# Nanobody mutations against a MEKHLA domain-containing protein

The target is a bacterial MEKHLA domain-containing protein.

Target sequence: MTNNIQLPWQQETVIRHSLRLLRSFEYWTGRSLLYVNGSAQEIAQALFAAPFVLVSHGTEPDPIFNYGNRKALELWELSWQDFTKMPSRKTAEEVVQEERNRLLAETTSKGFSNFSGIRISSTGKRFYIKDGVVWNLLDENDQYCGQAAVYSNYEFML

Starting nanobody, numbered sequentially along the chain: EVQLVESGGGVVQPGGSLRLSCAASGFLLQISNNYWYRQAAGIERELIASIGHNGRIDYVDSVKGRFTISRDNSENTMYLQMNSLRAEDTGLYYCAAHNPLRDFGSPAEVRDYWGQGTLVTVSS

Co-folded model of the target and the binder:
Amino acid sequence: MTNNIQLPWQQETVIRHSLRLLRSFEYWTGRSLLYVNGSAQEIAQALFAAPFVLVSHGTEPDPIFNYGNRKALELWELSWQDFTKMPSRKTAEEVVQEERNRLLAETTSKGFSNFSGIRISSTGKRFYIKDGVVWNLLDENDQYCGQAAVYSNYEFML
Amino acid sequence: EVQLVESGGGVVQPGGSLRLSCAASGFLLQISNNYWYRQAAGIERELIASIGHNGRIDYVDSVKGRFTISRDNSENTMYLQMNSLRAEDTGLYYCAAHNPLRDFGSPAEVRDYWGQGTLVTVSS
Repeated sequence: MTNNIQLPWQQETVIRHSLRLLRSFEYWTGRSLLYVNGSAQEIAQALFAAPFVLVSHGTEPDPIFNYGNRKALELWELSWQDFTKMPSRKTAEEVVQEERNRLLAETTSKGFSNFSGIRISSTGKRFYIKDGVVWNLLDENDQYCGQAAVYSNYEFML
Repeated sequence: EVQLVESGGGVVQPGGSLRLSCAASGFLLQISNNYWYRQAAGIERELIASIGHNGRIDYVDSVKGRFTISRDNSENTMYLQMNSLRAEDTGLYYCAAHNPLRDFGSPAEVRDYWGQGTLVTVSS
């Protein structure tokens, strides 16, 4: 009965997704998101515990988060279960149209972009992200399966 | 600038083959849904084949088994291999892309792109 409640990095779907996050980041940016060796599960565990905030969502028209590492769950003050049921739009404020257009153009032509912006935790705390990276996710067949964002630099706002 | 440019059309005899190409610039076909349409004289434009961002391929019955859609992500180009061509395949062939543009944290904004078309004539 020890596996009735699995940690995220112990679930096969999350392990596979963790590899997609890392591979896709390198594919588009030419850089490694995390330098780690080991089994797929060990890599997934390291990514979950990484010292940056990492989130992703799928391809739905109104996307729902499908991944948040430990830092993300702490920042949003949500469990994995609650975080992965939340629409990503509920955590973002409307951005200026010029910045939105830039982000759209870059992610559709280059596959990734840098971003900054305001996010809102489940308790209503606002924080401003500095120097985030957003990229398109590719599955094992190089097919688009969502988007991810990573950042380590943010400031809480009143 | 966003463009889709078709090529490979021409005149061919019944039973012959042609390969159409659709080269994209300004956006990645890999992250969009891609389509081939055709339009015969006096008829509305018809979807004939699709390849999704997830690799899912679909055909209308009239071309199934004769036409093959594919995509080369490294060349940012989509193809339509047309075999066993018939007179009723004559028409102007268009490629199209349905690009669900995404701004992380916002609902997708969908944009449609169309090529200018390439003419295929099947005549004896």

All structures and changes in binding described here are computed predictions, not measurements.

1. G26→V + Q30→R + N54→V is evaluated for its effect on binding, and the prediction is strongly unfavorable. In the starting binder, Q30 in CDR1 rests against target L138 and hydrogen-bonds to the backbone of target D142, while G26 in CDR1 and N54 in CDR2 only graze the surface. The variant cannot be placed reliably on the target, so the loss cannot be traced to any one mutation.

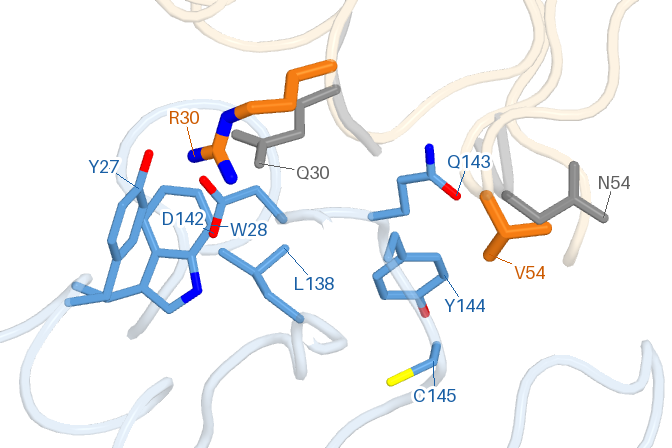
Q30→R and N54→V, laid onto the earlier pose near target L138, D142 and Q143, with old side chains gray, new ones orange and target residues blue. Only one of the repeated predictions is pictured each time, with dashes for its possible hydrogen bonds; only those that persist from model to model count as bonds in the text.

2. The L101→S variant's predicted engagement with the target likely remains steady. The CDR3 leucine lies against target L104 and T108, which the small, polar serine hardly reaches. New contacts may compensate: the backbone of binder R102 bonds to target Q147, and binder D103 meets target L103. The starting design remains the running best.

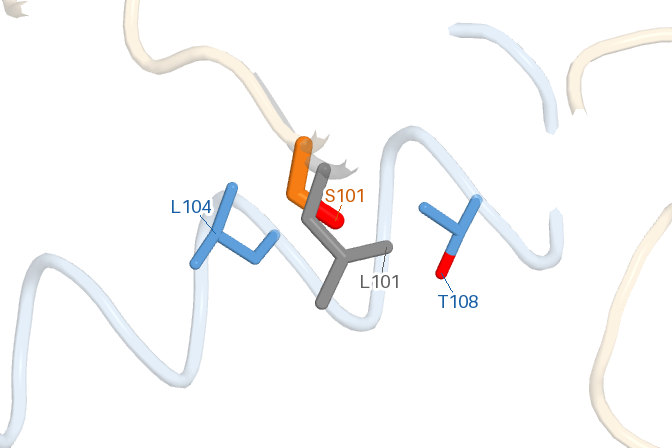
L101→S beside target L104 and T108.

3. For R102→L, the predicted direction of binding is sharply downward. This CDR3 arginine hydrogen-bonds to target Y144 and the backbone of target T59 and E60, and lies along target T59 and Q147. A leucine side chain cannot form hydrogen bonds, a plausible cause, although there is no dependable model of the bound variant.

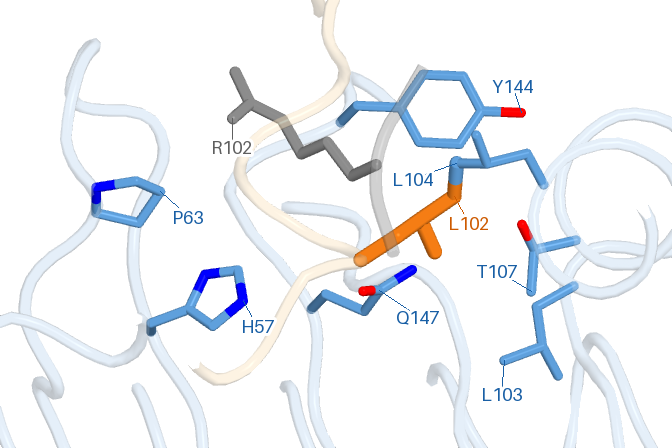
R102→L among target H57, P63, Y144 and Q147.

4. H53→Y + R102→Y + P107→V is assessed for binding, and the computed call is strongly favorable. In CDR2, binder Y53 keeps the histidine's packing against target T59 and Y144 and adds a hydrogen bond to T59. In CDR3, binder Y102 still bonds to the target T59 backbone and extends its packing to target H57 and P63, suggesting that the site suits a ring with a polar tip. Binder V107 contacts target D62, where proline met target R89. Binder F27 and A108 also gain packing against target T108 and P61, respectively. This variant cannot apportion the credit, and all three mutations enter the running best.

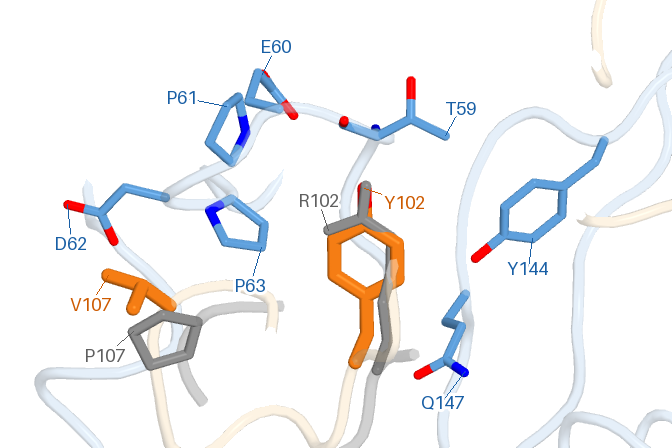
R102→Y and P107→V with target T59 through P63, Y144 and Q147.

5. With L28→V + N99→V + Y102→F, modelled engagement likely fades a great deal. In CDR1, binder V28 retains the backbone bond to target T108 but loses leucine's packing against target W28 and T108. In CDR3, binder V99 only skims target T108, as asparagine does. Binder F102 preserves the ring's packing but, lacking a hydroxyl, loses the bond to the target T59 backbone. Either loss could matter, and neither is isolated.

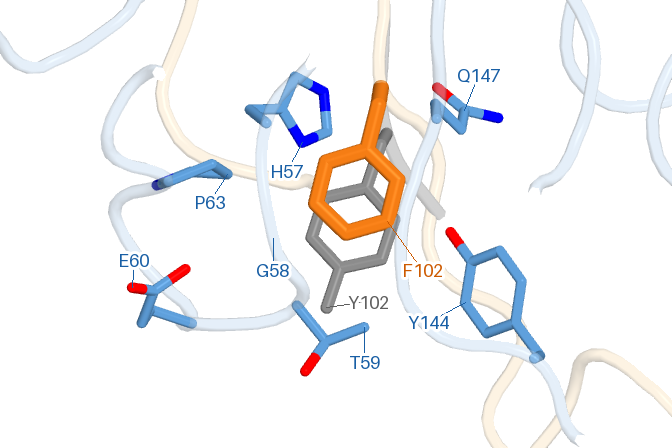
Y102→F among target H57, T59, P63, Y144 and Q147.

6. For P100→K, predicted binding moves upward. The CDR3 proline has no lasting contact with the target, whereas lysine hydrogen-bonds to the backbone of target T59. Binder Y102 also gains a bond to the target E60 backbone while giving up packing against target Y144. Lysine's reach, or a freer backbone without proline, may improve the fit to this target loop. The mutation joins the running best.

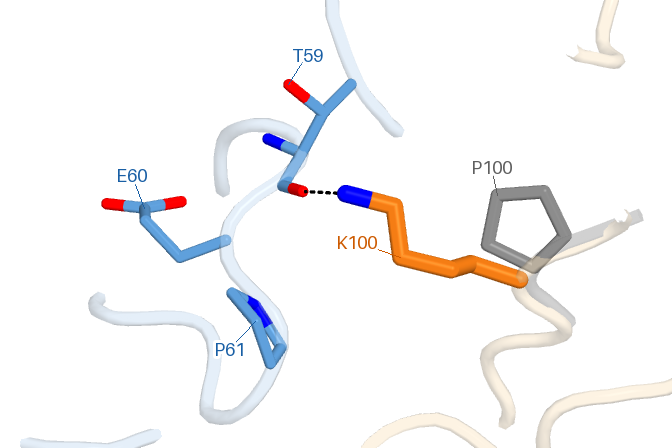
P100→K beside target T59, E60 and P61.

7. Y102→R is evaluated, and the binding prediction is strongly unfavorable. Binder Y102 nestles against target H57, T59, P63 and Q147 and bonds to the target loop's backbone, but the restored arginine only brushes the site. The pose shifts, binder K100 loses its bond to target T59, and binder D103 loses its salt bridge to target R100. This lone reversion suggests that the tyrosine now holds the surrounding CDR3 in place.

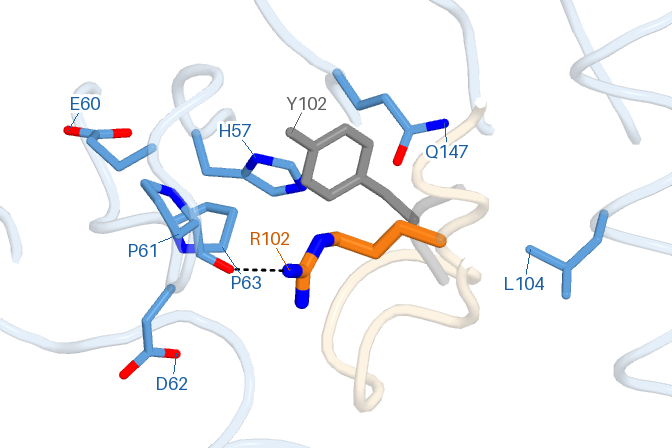
Y102→R near target H57, E60, P63 and Q147.

8. The Y102→L variant's computed engagement likely weakens greatly. The tyrosine's packing and loop hydrogen bonds give way to a bond from the leucine's backbone to target Q147. Binder V107 and A108 let go of target D62 and P61, although the V107 backbone picks up target R100. Hydrophobic character alone appears insufficient at this position.

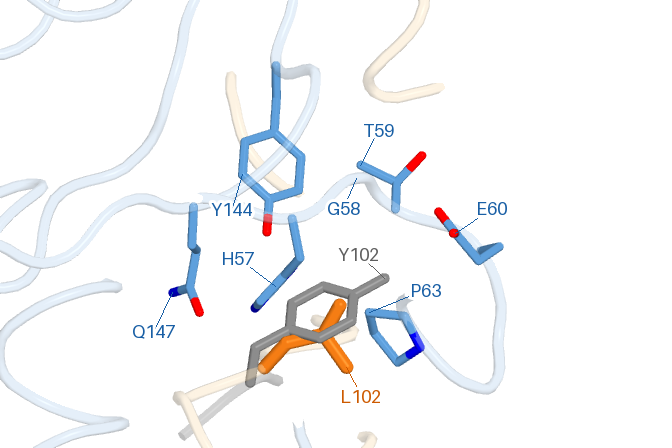
Y102→L among target H57, T59, E60, P63 and Q147.

9. For G26→P, the expected direction of binding is steeply downward. Neither residue makes much contact, but the neighbors in CDR1 rearrange. Binder F27 moves from target T108 to target W28, while binder L28 loses its packing against W28 and its backbone bond to T108. A new bond between binder R111 and target N101 does not make up for this. Proline's restricted backbone probably disfavors a loop shape that glycine allows.

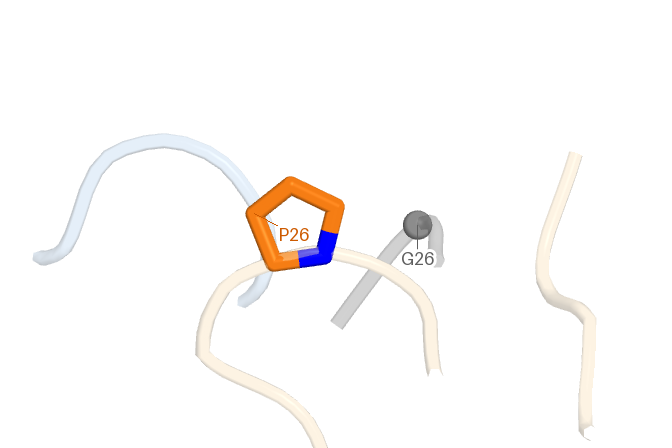
G26→P, with the old binder laid onto the new pose and no target residue close enough to draw.

10. F27→Q + L28→H + E109→Y is assessed, and the predicted effect on binding is highly unfavorable. In the running best, F27 and L28 cover target T108, L28 also meets target W28 and S109, and E109 in CDR3 forms a salt bridge with target R100. The mutations make the CDR1 patch more polar and remove that charge pair. No trustworthy pose emerges, so their separate effects are unknown.

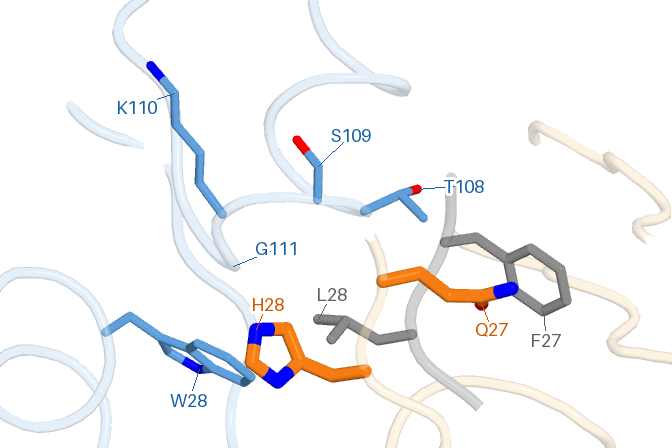
L28→H and F27→Q near target W28, T108 and S109.

11. With N54→S + K100→S + L101→D, predicted engagement likely falls off sharply. Beforehand, binder N54 is at the fringe of target Q143, binder K100 bonds to the target T59 backbone, and binder L101 sits against target L104 and T108. Serine may be too short to replace lysine, and aspartate brings a charge to a largely nonpolar patch that tolerates neutral serine in variant 2. Both explanations are tentative, since the mutations come together and give no reliable complex.

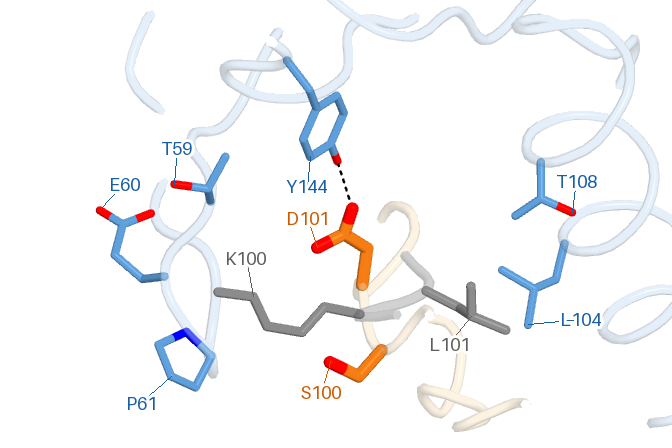
L101→D and K100→S near target T59, L104 and T108.

12. For Q30→R, predicted binding shows no clear move in either direction. Arginine keeps the glutamine's bond to the target D142 backbone and adds a hydrogen bond to target Y27 and packing against target L138. Binder I31, however, loses contact with target N136, which may offset the gains. The running best keeps Q30.

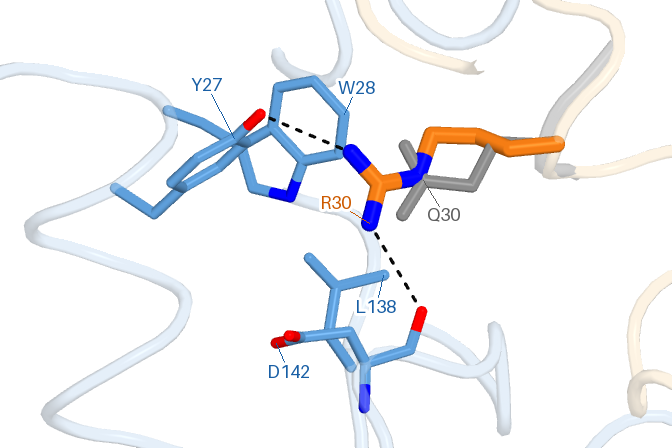
Q30→R with target Y27, W28, L138 and D142.

13. Y102→T is evaluated for binding, and the computed call is strongly unfavorable. Threonine hydrogen-bonds to target Q147 but reproduces neither the ring's packing nor the bonds to target T59 and E60. Binder V107 and A108 again detach from target D62 and P61, though binder D103 gains contact with target L103. A hydroxyl on so short a side chain apparently cannot stand in for tyrosine.

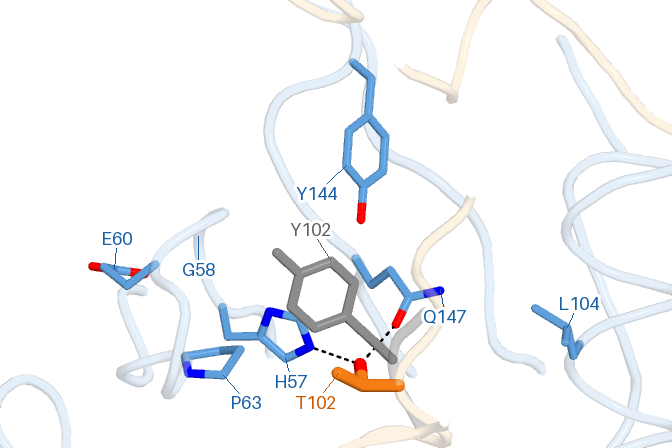
Y102→T among target H57, E60, P63 and Q147.

14. The V107→K variant's modelled engagement likely drops steeply. Binder V107 leans on target D62, so lysine might seem a natural salt-bridge partner, yet the variant has no convincing bound position. Both proline and valine are accommodated here, which suggests a preference for compact, uncharged side chains. Repulsion from nearby target R89 is another possibility.

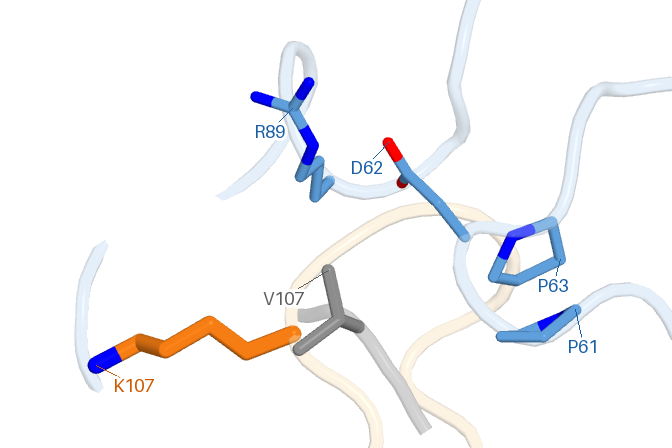
V107→K, laid onto the earlier pose near target P61, D62, P63 and R89.

15. For D103→Y, the computed direction of binding is sharply downward. The CDR3 aspartate lies against target R100, a helix residue, and forms a salt bridge with it. Tyrosine removes the charge and adds bulk. Either could be responsible, and the variant's placement is too uncertain to tell.

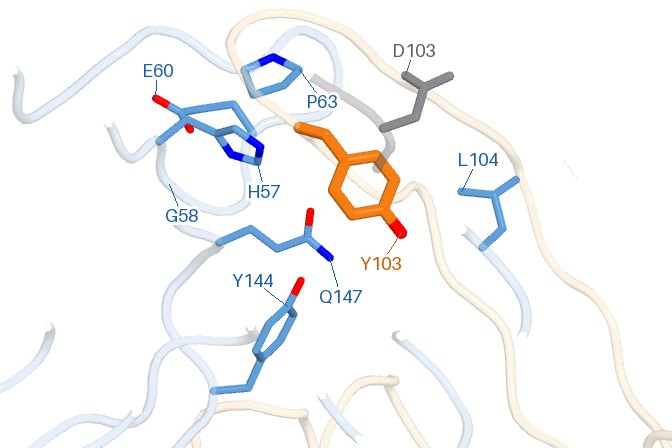
D103→Y, laid onto the earlier pose with target H57, E60, P63 and L104.

16. N99→L is assessed for its effect on binding, and the prediction is favorable. In the running best, this CDR3 asparagine makes no consistent contact, whereas leucine settles against target T108. It probably extends the nonpolar cover that binder F27, L28, I31 and L101 give that threonine. The shorter valine in variant 5 scarcely reaches it, so length may matter too. L99 is carried forward.

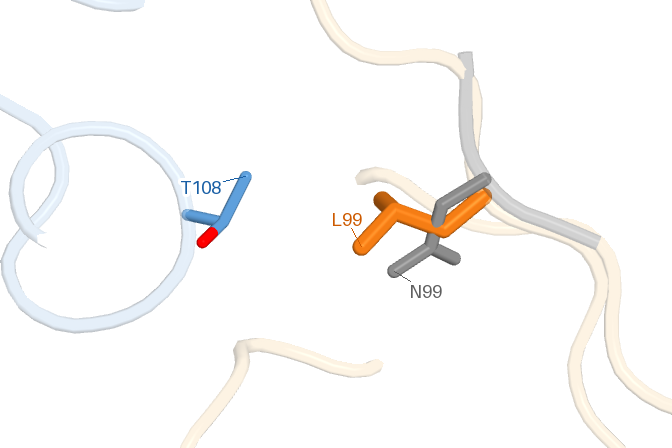
N99→L beside target T108.

17. The D103→W variant's predicted engagement likely fades. Tryptophan spreads over target V95, R100, L103 and R119 but forfeits the salt bridge to R100. Binder Y102 and A108 also lose their bonds to the backbone of target E60 and P61, and binder V107 leaves target D62. The wider packing apparently does not repay the lost charge pair and loop contacts, and D103 stays.

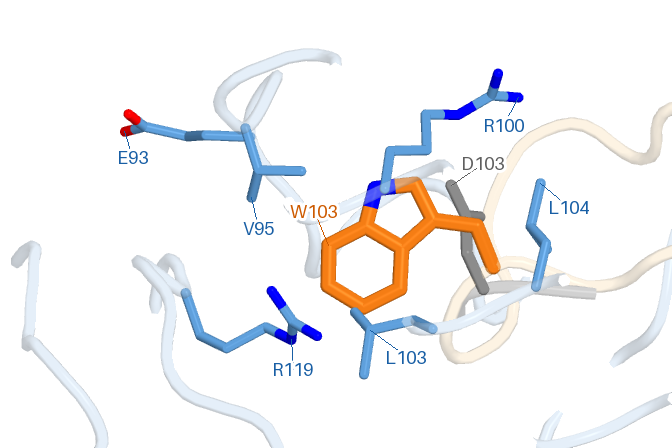
D103→W among target V95, R100, L103 and R119.

The overall best is variant 16, which carries H53→Y + N99→L + P100→K + R102→Y + P107→V. It is predicted to bind far better than the starting design, and its interface is modelled with confidence.

Final sequence: EVQLVESGGGVVQPGGSLRLSCAASGFLLQISNNYWYRQAAGIERELIASIGYNGRIDYVDSVKGRFTISRDNSENTMYLQMNSLRAEDTGLYYCAAHLKLYDFGSVAEVRDYWGQGTLVTVSS

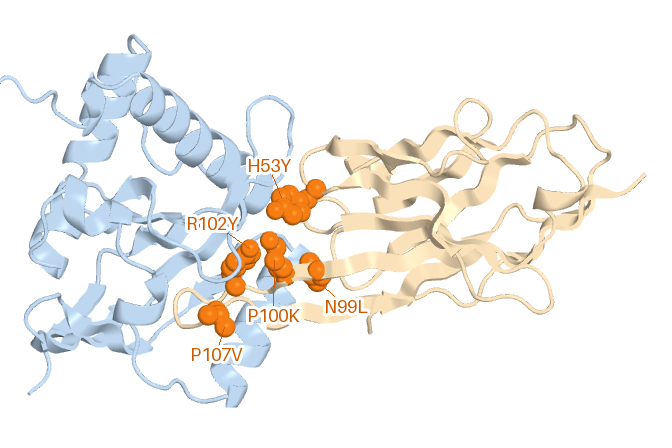
The whole final complex, with the target pale blue, the binder pale orange and side chains that differ from the start as orange spheres.

The predictions favor a binder that grips the target loop from T59 to P63. The clearest preference is tyrosine at binder position 102, combining ring packing with hydrogen bonds to the target backbone; arginine, leucine and threonine all fare far worse in its place. Binder K100 adds a bond to the same loop. Binder Y53 and V107 also contact it, though their individual benefits are not isolated.

Around target T108, the models favor nonpolar binder side chains: L99 helps on its own, alongside F27, L28 and I31, while L101 can give way to serine with little change. Facing target R100, they favor an acidic residue at binder position 103, with binder E109 also pairing with that arginine. Binder F104 lies against a largely nonpolar target surface that includes V55, F65, V134 and A149, although no variant tests it.

The predictions argue against proline at binder position 26, large aromatics at 103 and lysine at 107. Less certainly, because the mutations come in groups, they also disfavor polar replacements at 27 and 28 and a negative charge at 101.